The target here is ribonuclease P protein component 1 from a Euryarchaeota archaeon, possibly just one domain of it. RNase P is the enzyme that trims the 5' end of precursor tRNAs. The binder is a nanobody, and residue numbers simply count along each chain rather than following an antibody scheme.

Target: MISIMHMPWIGRELEVIGSFDPTYVGRKGLVVEETQRTLTINEEGRKICLPKQEINFKIDQEDVIIKGSYVLQRSEDRIHRKYRS
Starting nanobody: EVQLVESGGGLVQAGDSLRLSCTASGRTLSDYTSAWFRQAPGKEREFVSVIQWYDGDTDYADSVRGRFSISADSAKNTVYLQMNSLKPEDTAVYYCAVIFILGPPGRVAESEVNHWGQGTQVTVSS

Predicted structure:
Amino acid sequence: MISIMHMPWIGRELEVIGSFDPTYVGRKGLVVEETQRTLTINEEGRKICLPKQEINFKIDQEDVIIKGSYVLQRSEDRIHRKYRS
Amino acid sequence: EVQLVESGGGLVQAGDSLRLSCTASGRTLSDYTSAWFRQAPGKEREFVSVIQWYDGDTDYADSVRGRFSISADSAKNTVYLQMNSLKPEDTAVYYCAVIFILGPPGRVAESEVNHWGQGTQVTVSS
């Protein structure tokens, strides 16, 4: 099976589970853009730009929590990141 | 539902090597973080090693660094702990652990573990 880490996140639901900045906690919406350092979600018609390094989040119904500081790369680089041999 | 089965423990002499295996069923380990912990008699369970399946990055407790090596085989849904140059101080029950958090590799706290195996005994005689 393909891990959520190797899939595009555009169009998937993102929920912020944790952040040092409490104003991010609980933000939830469909991802509309991913850059090296940010994830932008559409939360009920409003776009919210989330700095990756400041959030821990879930994608869709996955039970894994992703620390945003672990994914400070462009979407294509994350999707094609290879296991080190 | 994740079920973890450790194997490979036993009685060995100081200086010997052992390889522990932990095979999972119910979920694919490559979506998560895997770790080994150990508990010696009369002591608290302590972190040994961690592997981030996404990119293969690893970390180790200082007491085992350079002697132990963690690795993973996604085709077998199995994580391994190669233990070299074993010492009597390594005597413990070794536990496989799965953590549903993906982040930079580093020491994993026992409280962060989502699933434990039943443990396998390693005894190192002098």
């Amino acid at each position: 099976m393909i891990s959520i880490m190797h899939m595009p996140w555009i169009g998937r639901e993102l929920e912020v589970i944790g952040s040092f900045d409490p104003t991010y906690v609980g933000r939830k919406g469909l991802v509309v853009e991913e850059t090296q350092r940010t994830l932008t979600i559409n939360e009920e018609g409003r776009k919210i730009c989330l700095p990756k390094q400041e959030i821990n989040f879930k994608i869709d119904q996955e039970d894994v929590i992703i620390k945003g500081s672990y994914v400070l790369q462009r979407s294509e680089d994350r999707i094609h990141r290879k296991y080190r041999s | 539902e994740v079920q973890l089965v450790e194997s490979g423990g036993g009685l060995v002499q100081a200086g010997d090597s052992l390889r522990l295996s932990c095979t999972a069923s119910g979920r694919t380990l490559s979506d998560y973080t895997s770790a080994w912990f150990r508990q010696a008699p009369g002591k608290e369970r302590e972190f040994v090693s961690v592997i981030q399946w996404y990119d293969g990055d690893t970390d180790y407790a200082d007491s085992v660094r350079g002697r132990f090596s963690i690795s993973a085989d996604s085709a077998k849904n199995t994580v391994y702990l190669q233990m070299n140059s074993l010492k009597p101080e390594d005597t413990a029950v070794y536990y496989c652990a799965v953590i549903f958090i993906l982040g930079p590799p580093g020491r994993v706290a026992e409280s962060e573990v989502n699933h434990w195996g039943q443990g396998t005994q390693v005894t190192v005689s002098s």

Everything below, structures and outcomes alike, is a computer prediction, and nothing was measured at the bench.

The site combines a loop running through D63, V64, I65, I66 and K67, a helical stretch with Y70 and R78, the basic tail residues R81, K82 and R84 along with Y83, and a patch near the N-terminus with S3, M5 and H6. So it offers one acidic spot, several positive charges, some greasy surface and an exposed backbone edge.

In the starting model, the binder's R27 formed a salt bridge with the target's D63, and Y32 hydrogen-bonded to the same residue. In CDR2, Y54 sat among M5, H6, Y70 and R81, with hydrogen bonds to Q73 and the backbone of R78. D55 paired with R81, and D57 with R84. In CDR3, F100 and L102 made backbone hydrogen bonds to I65 and K67. Each design below changed the best sequence so far, which I'll call the parent sequence. Try guessing each result before reading on.

The first design carried I101F and L102G, both in CDR3. In the parent sequence, I101 lay against the target's K67, while L102 packed on M5, V64 and Y70 and made backbone hydrogen bonds to I65 and K67. The entry for I101F plus L102G lists its predicted effect on binding as strongly unfavorable, so the parent stayed. The model gave no trustworthy placement, so there are no new contacts to read. One likely factor is that glycine has no side chain to replace leucine's greasy packing, though I101F came along with it.

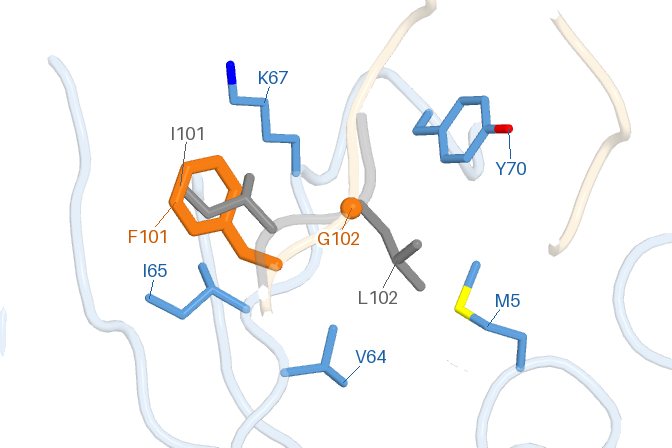
Close-up of L102G and I101F, with the variant laid onto the earlier design's pose (old side chains gray, new ones orange) and target residues M5, V64, I65, K67 and Y70 in blue. Each close-up shows one of several predicted models, with close polar atoms joined by dashes; the text counts only contacts that most of the models share.

Next came F100I, I101F and L102I together. F100 had packed on the target's D63 and shared a backbone hydrogen bond with I65; I101 and L102 had the contacts just described. This variant was built from the same parent sequence. Toward the target, it is predicted to be a much weaker binder, and it was dropped. Again the modelled pose was too uncertain to interpret. With three neighboring residues changed at once, the contacts can't say which one did the damage.

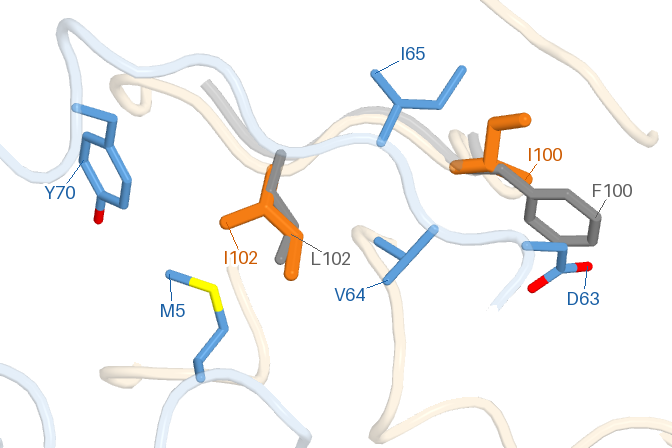
Close-up of L102I and F100I, with target residues M5, D63, V64, I65 and Y70.

The next design had a single mutation, D31->N in CDR1. D31 sat at the edge of the interface, only grazing the target's S3 and V64. All told, the D31N variant is predicted to bind the target more weakly, a plain loss rather than a collapse, and the parent sequence was kept. No reliable new contacts came out of the model. The change removes a negative charge while keeping a similar size, but the contacts don't explain why that should matter here.

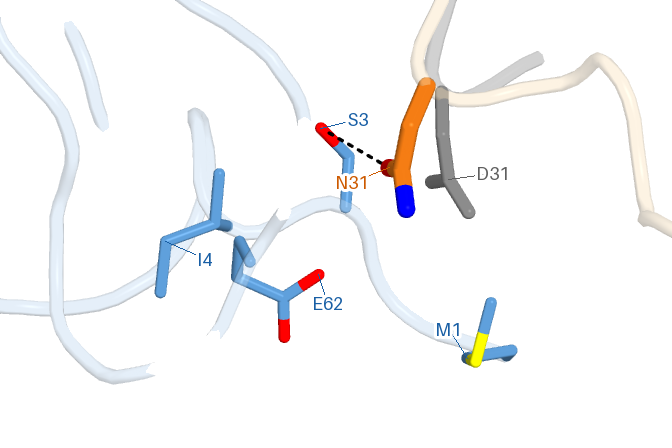
Close-up of D31N, with target residues M1, S3, I4 and E62.

Then L102D was paired with G103I. L102 was still the greasy residue over M5, V64 and Y70, and its neighbor G103 made only slight contact with K67 and Y70. With L102D and G103I introduced, the predicted affinity of the binder for the target fell sharply, and the parent was retained. No dependable pose emerged. A charged aspartate is probably a poor stand-in for leucine beside M5 and V64, but the bulkier residue at 103 could have contributed too.

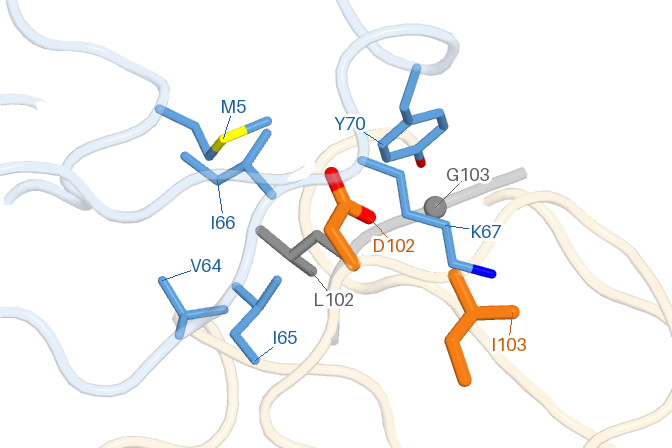
Close-up of L102D and G103I, with the variant laid onto the earlier design's pose and target residues M5, V64, I65, I66, K67 and Y70.

Y54->P was tested alone. Y54 is the CDR2 tyrosine that packed on the target's M5, H6, Y70 and R81 and hydrogen-bonded to Q73 and the R78 backbone. Model output for Y54P: severely impaired binding to the target. The mutation was not carried forward. The new pose could not be trusted, but proline has neither an aromatic ring nor a hydroxyl, so it likely could not replace what the tyrosine did.

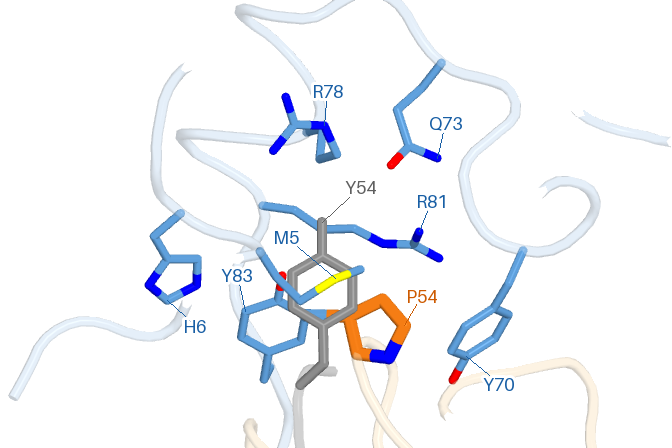
Close-up of Y54P, with target residues M5, H6, Y70, Q73, R78, R81 and Y83.

F100->N was also a single mutation. F100 packed its ring on the target's acidic D63, while its backbone bonded to I65. If F100N is engineered into this binder, the target is expected to find it a much tighter partner. It became the new parent sequence. N100 kept the backbone bond to I65 and added a hydrogen bond to D63, and D31 picked up hydrogen bonds to S3 and the I4 backbone. Y54 lost its hydrogen bonds to Q73 and R78 in this model. My inference is that a polar side chain suits an acidic neighbor better than a greasy ring does.

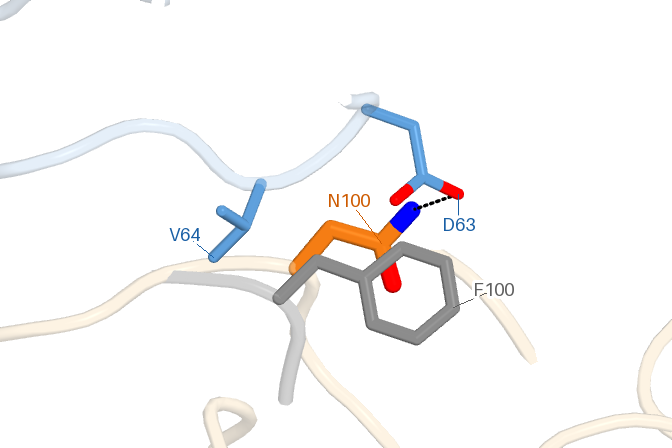
Close-up of F100N, with target residues D63 and V64.

From that parent came D31E, Q52T and I101Y. D31 now hydrogen-bonded to the target's S3 and the I4 backbone, Q52 only skimmed Y70, and I101 lay on K67. The entry for this trio lists its predicted effect on binding as strongly unfavorable, and it was discarded. E31 still packed on S3 but lost both hydrogen bonds and ended up close to the target's E62. T52 packed on Y70, and Y101 reached I65 as well as K67. Repulsion between E31 and E62 is a plausible cost, though three mutations were in play.

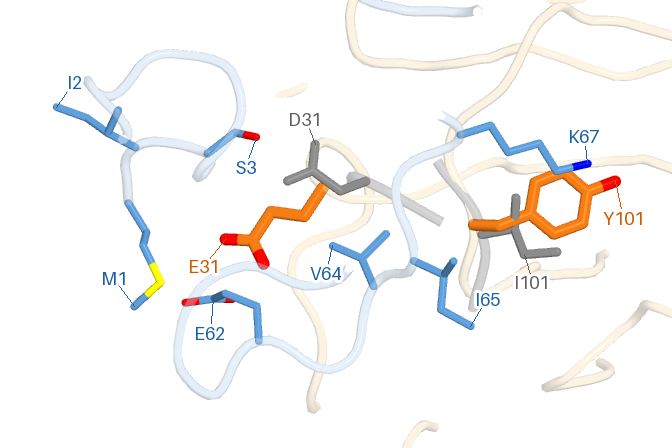
Close-up of D31E and I101Y, with target residues M1, I2, S3, E62, V64, I65 and K67.

The next design combined D31N, L102I and P104V. D31 had the S3 and I4 contacts, L102 packed on M5, I66 and Y70, and P104 packed on Y70. This variant was built from the N100 parent. Toward the target, it is predicted to be a much weaker binder, so the parent stood. N31 made only light contact around S3, and V104 left Y70 for a glancing touch on K67. I102 kept both backbone bonds and packed on M5, V64 and Y70. Lost packing at 104 may have hurt, but this design can't isolate it.

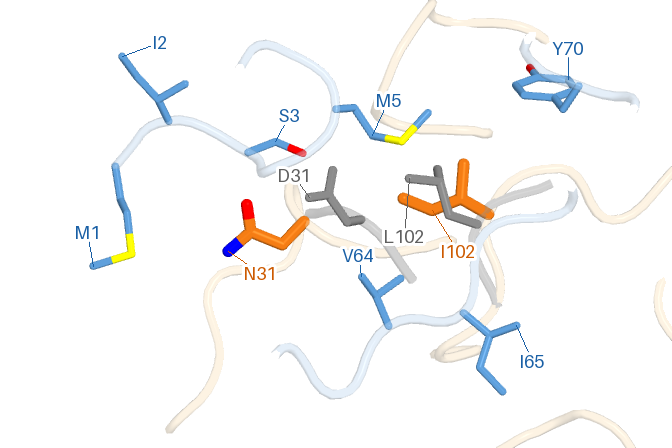
Close-up of L102I and D31N, with target residues M1, I2, S3, M5, V64, I65 and Y70.

A close relative followed: D31N and L102I again, now with R107P and with P104 left alone. R107 had no steady contact with the target. All told, the D31N, L102I, R107P variant is predicted to bind the target more strongly, a plain gain, and it became the parent sequence. N31 packed on S3 without hydrogen bonds, I102 kept its backbone bonds and greasy packing, and P107 still touched nothing. The swap of partner mutation separates this design from the previous one, but the contacts don't show why it helped.

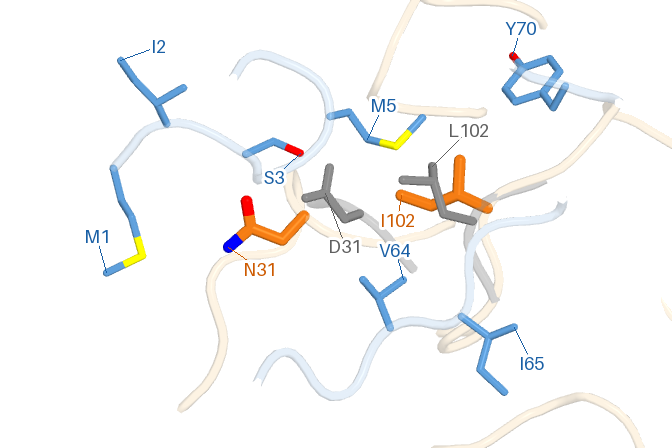
Close-up of L102I and D31N, with target residues M1, I2, S3, M5, V64, I65 and Y70.

R27H, Y54A and G56V were then combined. R27 held the salt bridge to the target's D63, Y54 had its full set of packing and hydrogen bonds again, and G56 just brushed R84. With these three introduced, the predicted affinity of the binder for the target fell sharply, and the parent was kept. H27 only grazed D63, and A54 made faint contact with H6 and Y83. V56 did pack on Y83, and D57 gained a hydrogen bond to Y70. Alanine is too small to fill tyrosine's place, which probably accounts for part of the loss.

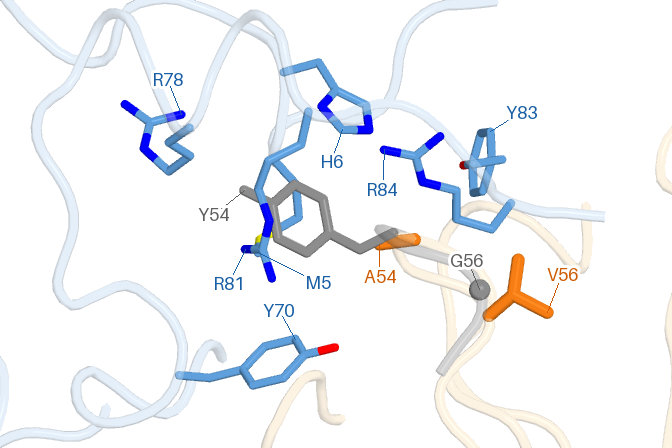
Close-up of Y54A and G56V, with target residues M5, H6, Y70, R78, R81, Y83 and R84.

Next up were N31T, Y54D and P104S. N31 packed on the target's S3, Y54 was in its usual pocket, and P104 packed on K67 and Y70. Model output for this trio: severely impaired binding to the target. The parent sequence was unchanged. No pose was solid enough to list contacts. Aspartate lacks the aromatic ring that packed on M5 and Y70, a likely contributor, but the other two mutations can't be cleared.

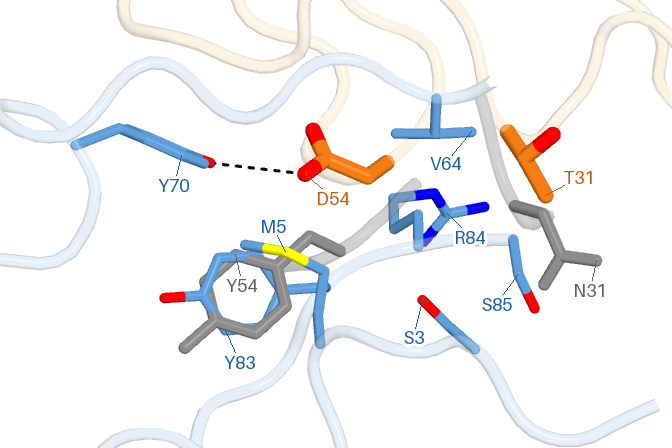
Close-up of Y54D and N31T, with target residues S3, M5, V64, Y70, Y83, R84 and S85.

P104V came back, this time with P105R. P104 packed on the target's K67 and Y70, and P105 packed on Y70. If P104V and P105R are engineered into this binder, the target is expected to find it a tighter partner. That plain gain made it the parent sequence. Oddly, V104 only grazed K67 and R105 had no steady contact. D55 gained packing on Y70, while N31 lost its packing on S3. On contacts alone I wouldn't have called this one, and they don't explain it.

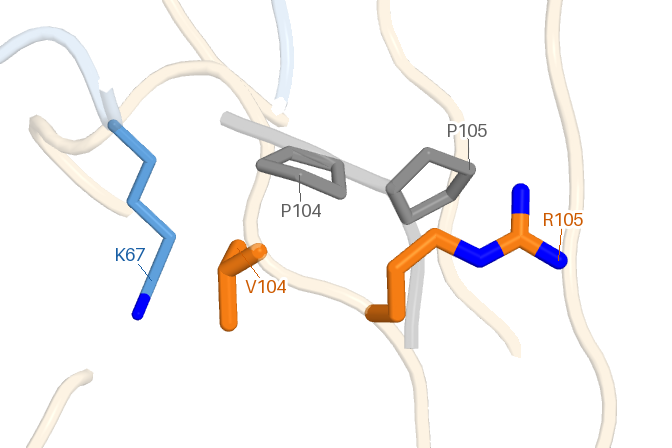
Close-up of P104V and P105R, with the old binder laid onto the new pose and target residue K67.

N31Y and Y54T were tried together. N31 now only skimmed S3 and V64, while Y54 had its packing and both hydrogen bonds. The entry for this pair lists its predicted effect on binding as strongly unfavorable, and it went no further. Y31 actually gained ground, packing on M1, I2 and S3 and bonding to the M1 backbone. T54 kept only packing on M5 and a hydrogen bond to Y70, and D57 lost its salt bridge to R84. The smaller, non-aromatic threonine probably cost more than Y31 brought in.

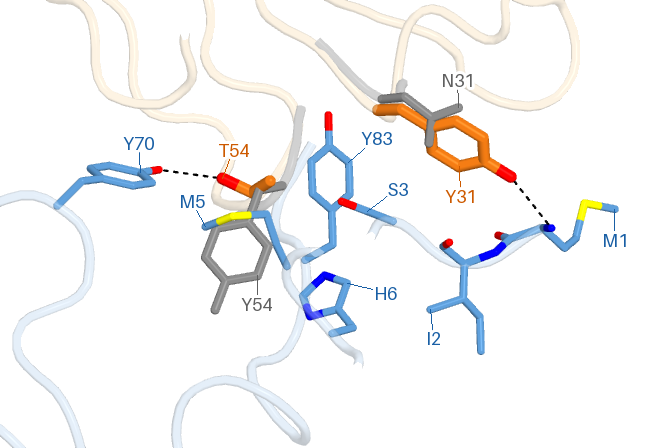
Close-up of Y54T and N31Y, with target residues M1, I2, S3, M5, H6, Y70 and Y83.

Y54->I tested that position alone again, with the same tyrosine contacts at stake. This variant was built from the parent sequence. Toward the target, it is predicted to be a much weaker binder, and it was rejected. I54 still packed on M5, H6 and Y70 and formed a backbone bond with Y83, but the hydrogen bonds to Q73 and R78 were gone. So were D55's backbone bond and D57's salt bridge, both to R84. Isoleucine is greasy enough to pack but has no polar group for those hydrogen bonds, a likely part of the problem.

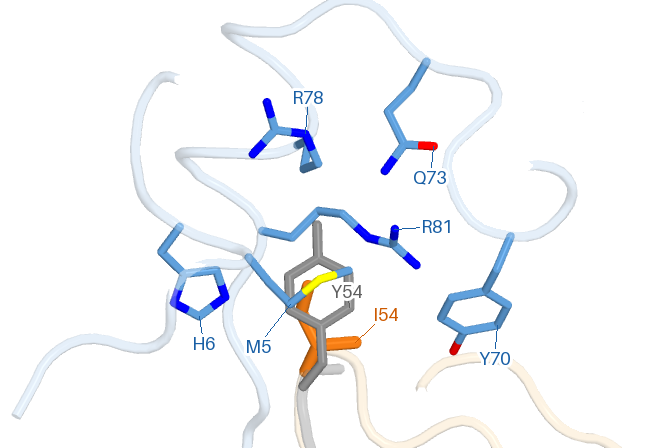
Close-up of Y54I, with target residues M5, H6, Y70, Q73, R78 and R81.

W53V, G56D and V104Y went in together. W53 and G56 only grazed the target's tail, around Y83 and R84, and V104 only grazed K67. All told, this variant is predicted to bind the target much more weakly, and the parent held. V53 touched nothing steadily, D56 packed on Y83, and Y104 did no more than V104 had. N31 regained S3, but Y54 lost Q73, and D55 and D57 both lost R84. The added acid at 56 may have disturbed the neighboring charge pairs, though that is a guess with three mutations present.

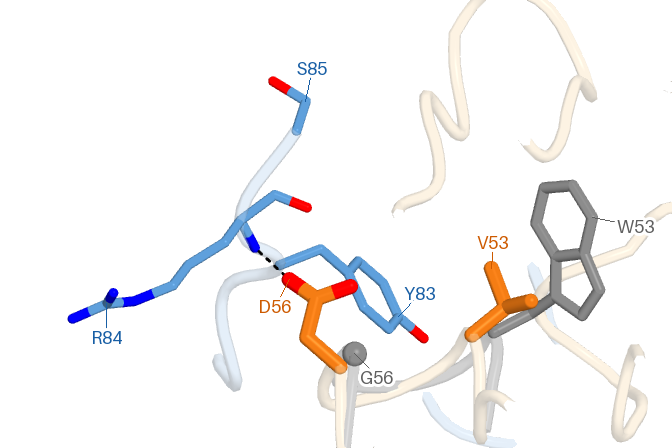
Close-up of G56D and W53V, with target residues Y83, R84 and S85.

Then came Y54F, D57A and N100W. Y54 had its packing and hydrogen bonds, D57 its salt bridge to the target's R84, and N100 its backbone bond to I65. With these introduced, the predicted affinity of the binder for the target fell sharply, so the parent sequence remained in place. F54 packed on M5, H6, Y70, R78 and R81 but lost both hydrogen bonds. A57 merely brushed Y70, and W100 kept the backbone bond. Losing the tyrosine's hydroxyl and the aspartate's charge fits the drop, but the shares can't be separated.

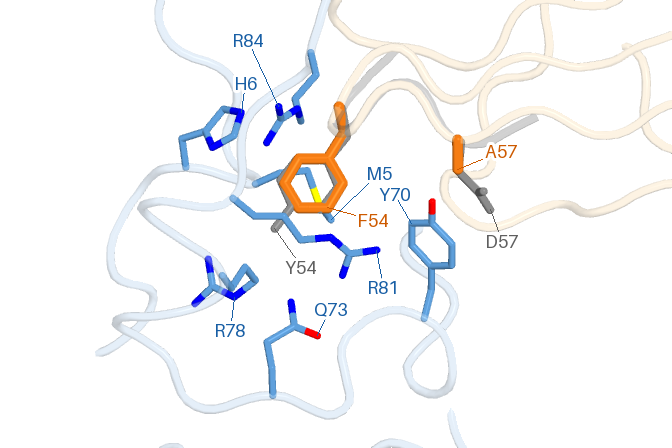
Close-up of Y54F and D57A, with target residues M5, H6, Y70, Q73, R78, R81 and R84.

That leaves the P104V/P105R design as the overall best, predicted to bind far better than the starting nanobody. Against the start it carries D31N, F100N, L102I, P104V, P105R and R107P.

Final nanobody: EVQLVESGGGLVQAGDSLRLSCTASGRTLSNYTSAWFRQAPGKEREFVSVIQWYDGDTDYADSVRGRFSISADSAKNTVYLQMNSLKPEDTAVYYCAVINIIGVRGPVAESEVNHWGQGTQVTVSS

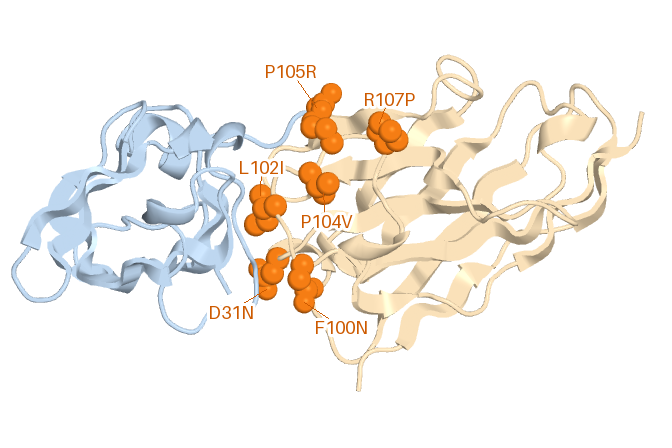
The whole final complex, target in pale blue and binder in pale orange, with the side chains that differ from the start shown as orange spheres.

So what does this target want from a binder? The predictions favor a tyrosine at 54 above all. Proline and isoleucine each failed there alone, and alanine, aspartate, threonine and phenylalanine failed in combinations. The ring packs around M5 and Y70 while the side chain hydrogen-bonds to Q73 and the R78 backbone, so keep both features.

The basic tail favors acids opposite it: D55 for R81 and D57 for R84. D55 was never mutated, and D57A was only tested in company. On the other side, D63 favors R27 and Y32, with the same caution: R27H was tested only in a group, and Y32 not at all.

In CDR3, keep the backbone pairing of 100 and 102 with I65 and K67. Position 100 favors polar asparagine over phenylalanine, the clearest single gain. Position 102 favors a greasy, branched side chain; leucine and isoleucine both appear in good designs, while glycine and aspartate appeared only in poor ones. Position 101 is best left as isoleucine for now, since phenylalanine and tyrosine turned up only in losing groups.

Positions 31 and 104 depend on context. D31N lost alone on the starting sequence yet sits in the best design, and P104V appeared in both a losing and a winning set. Avoid an acid near E62, and retest such positions whenever the background changes.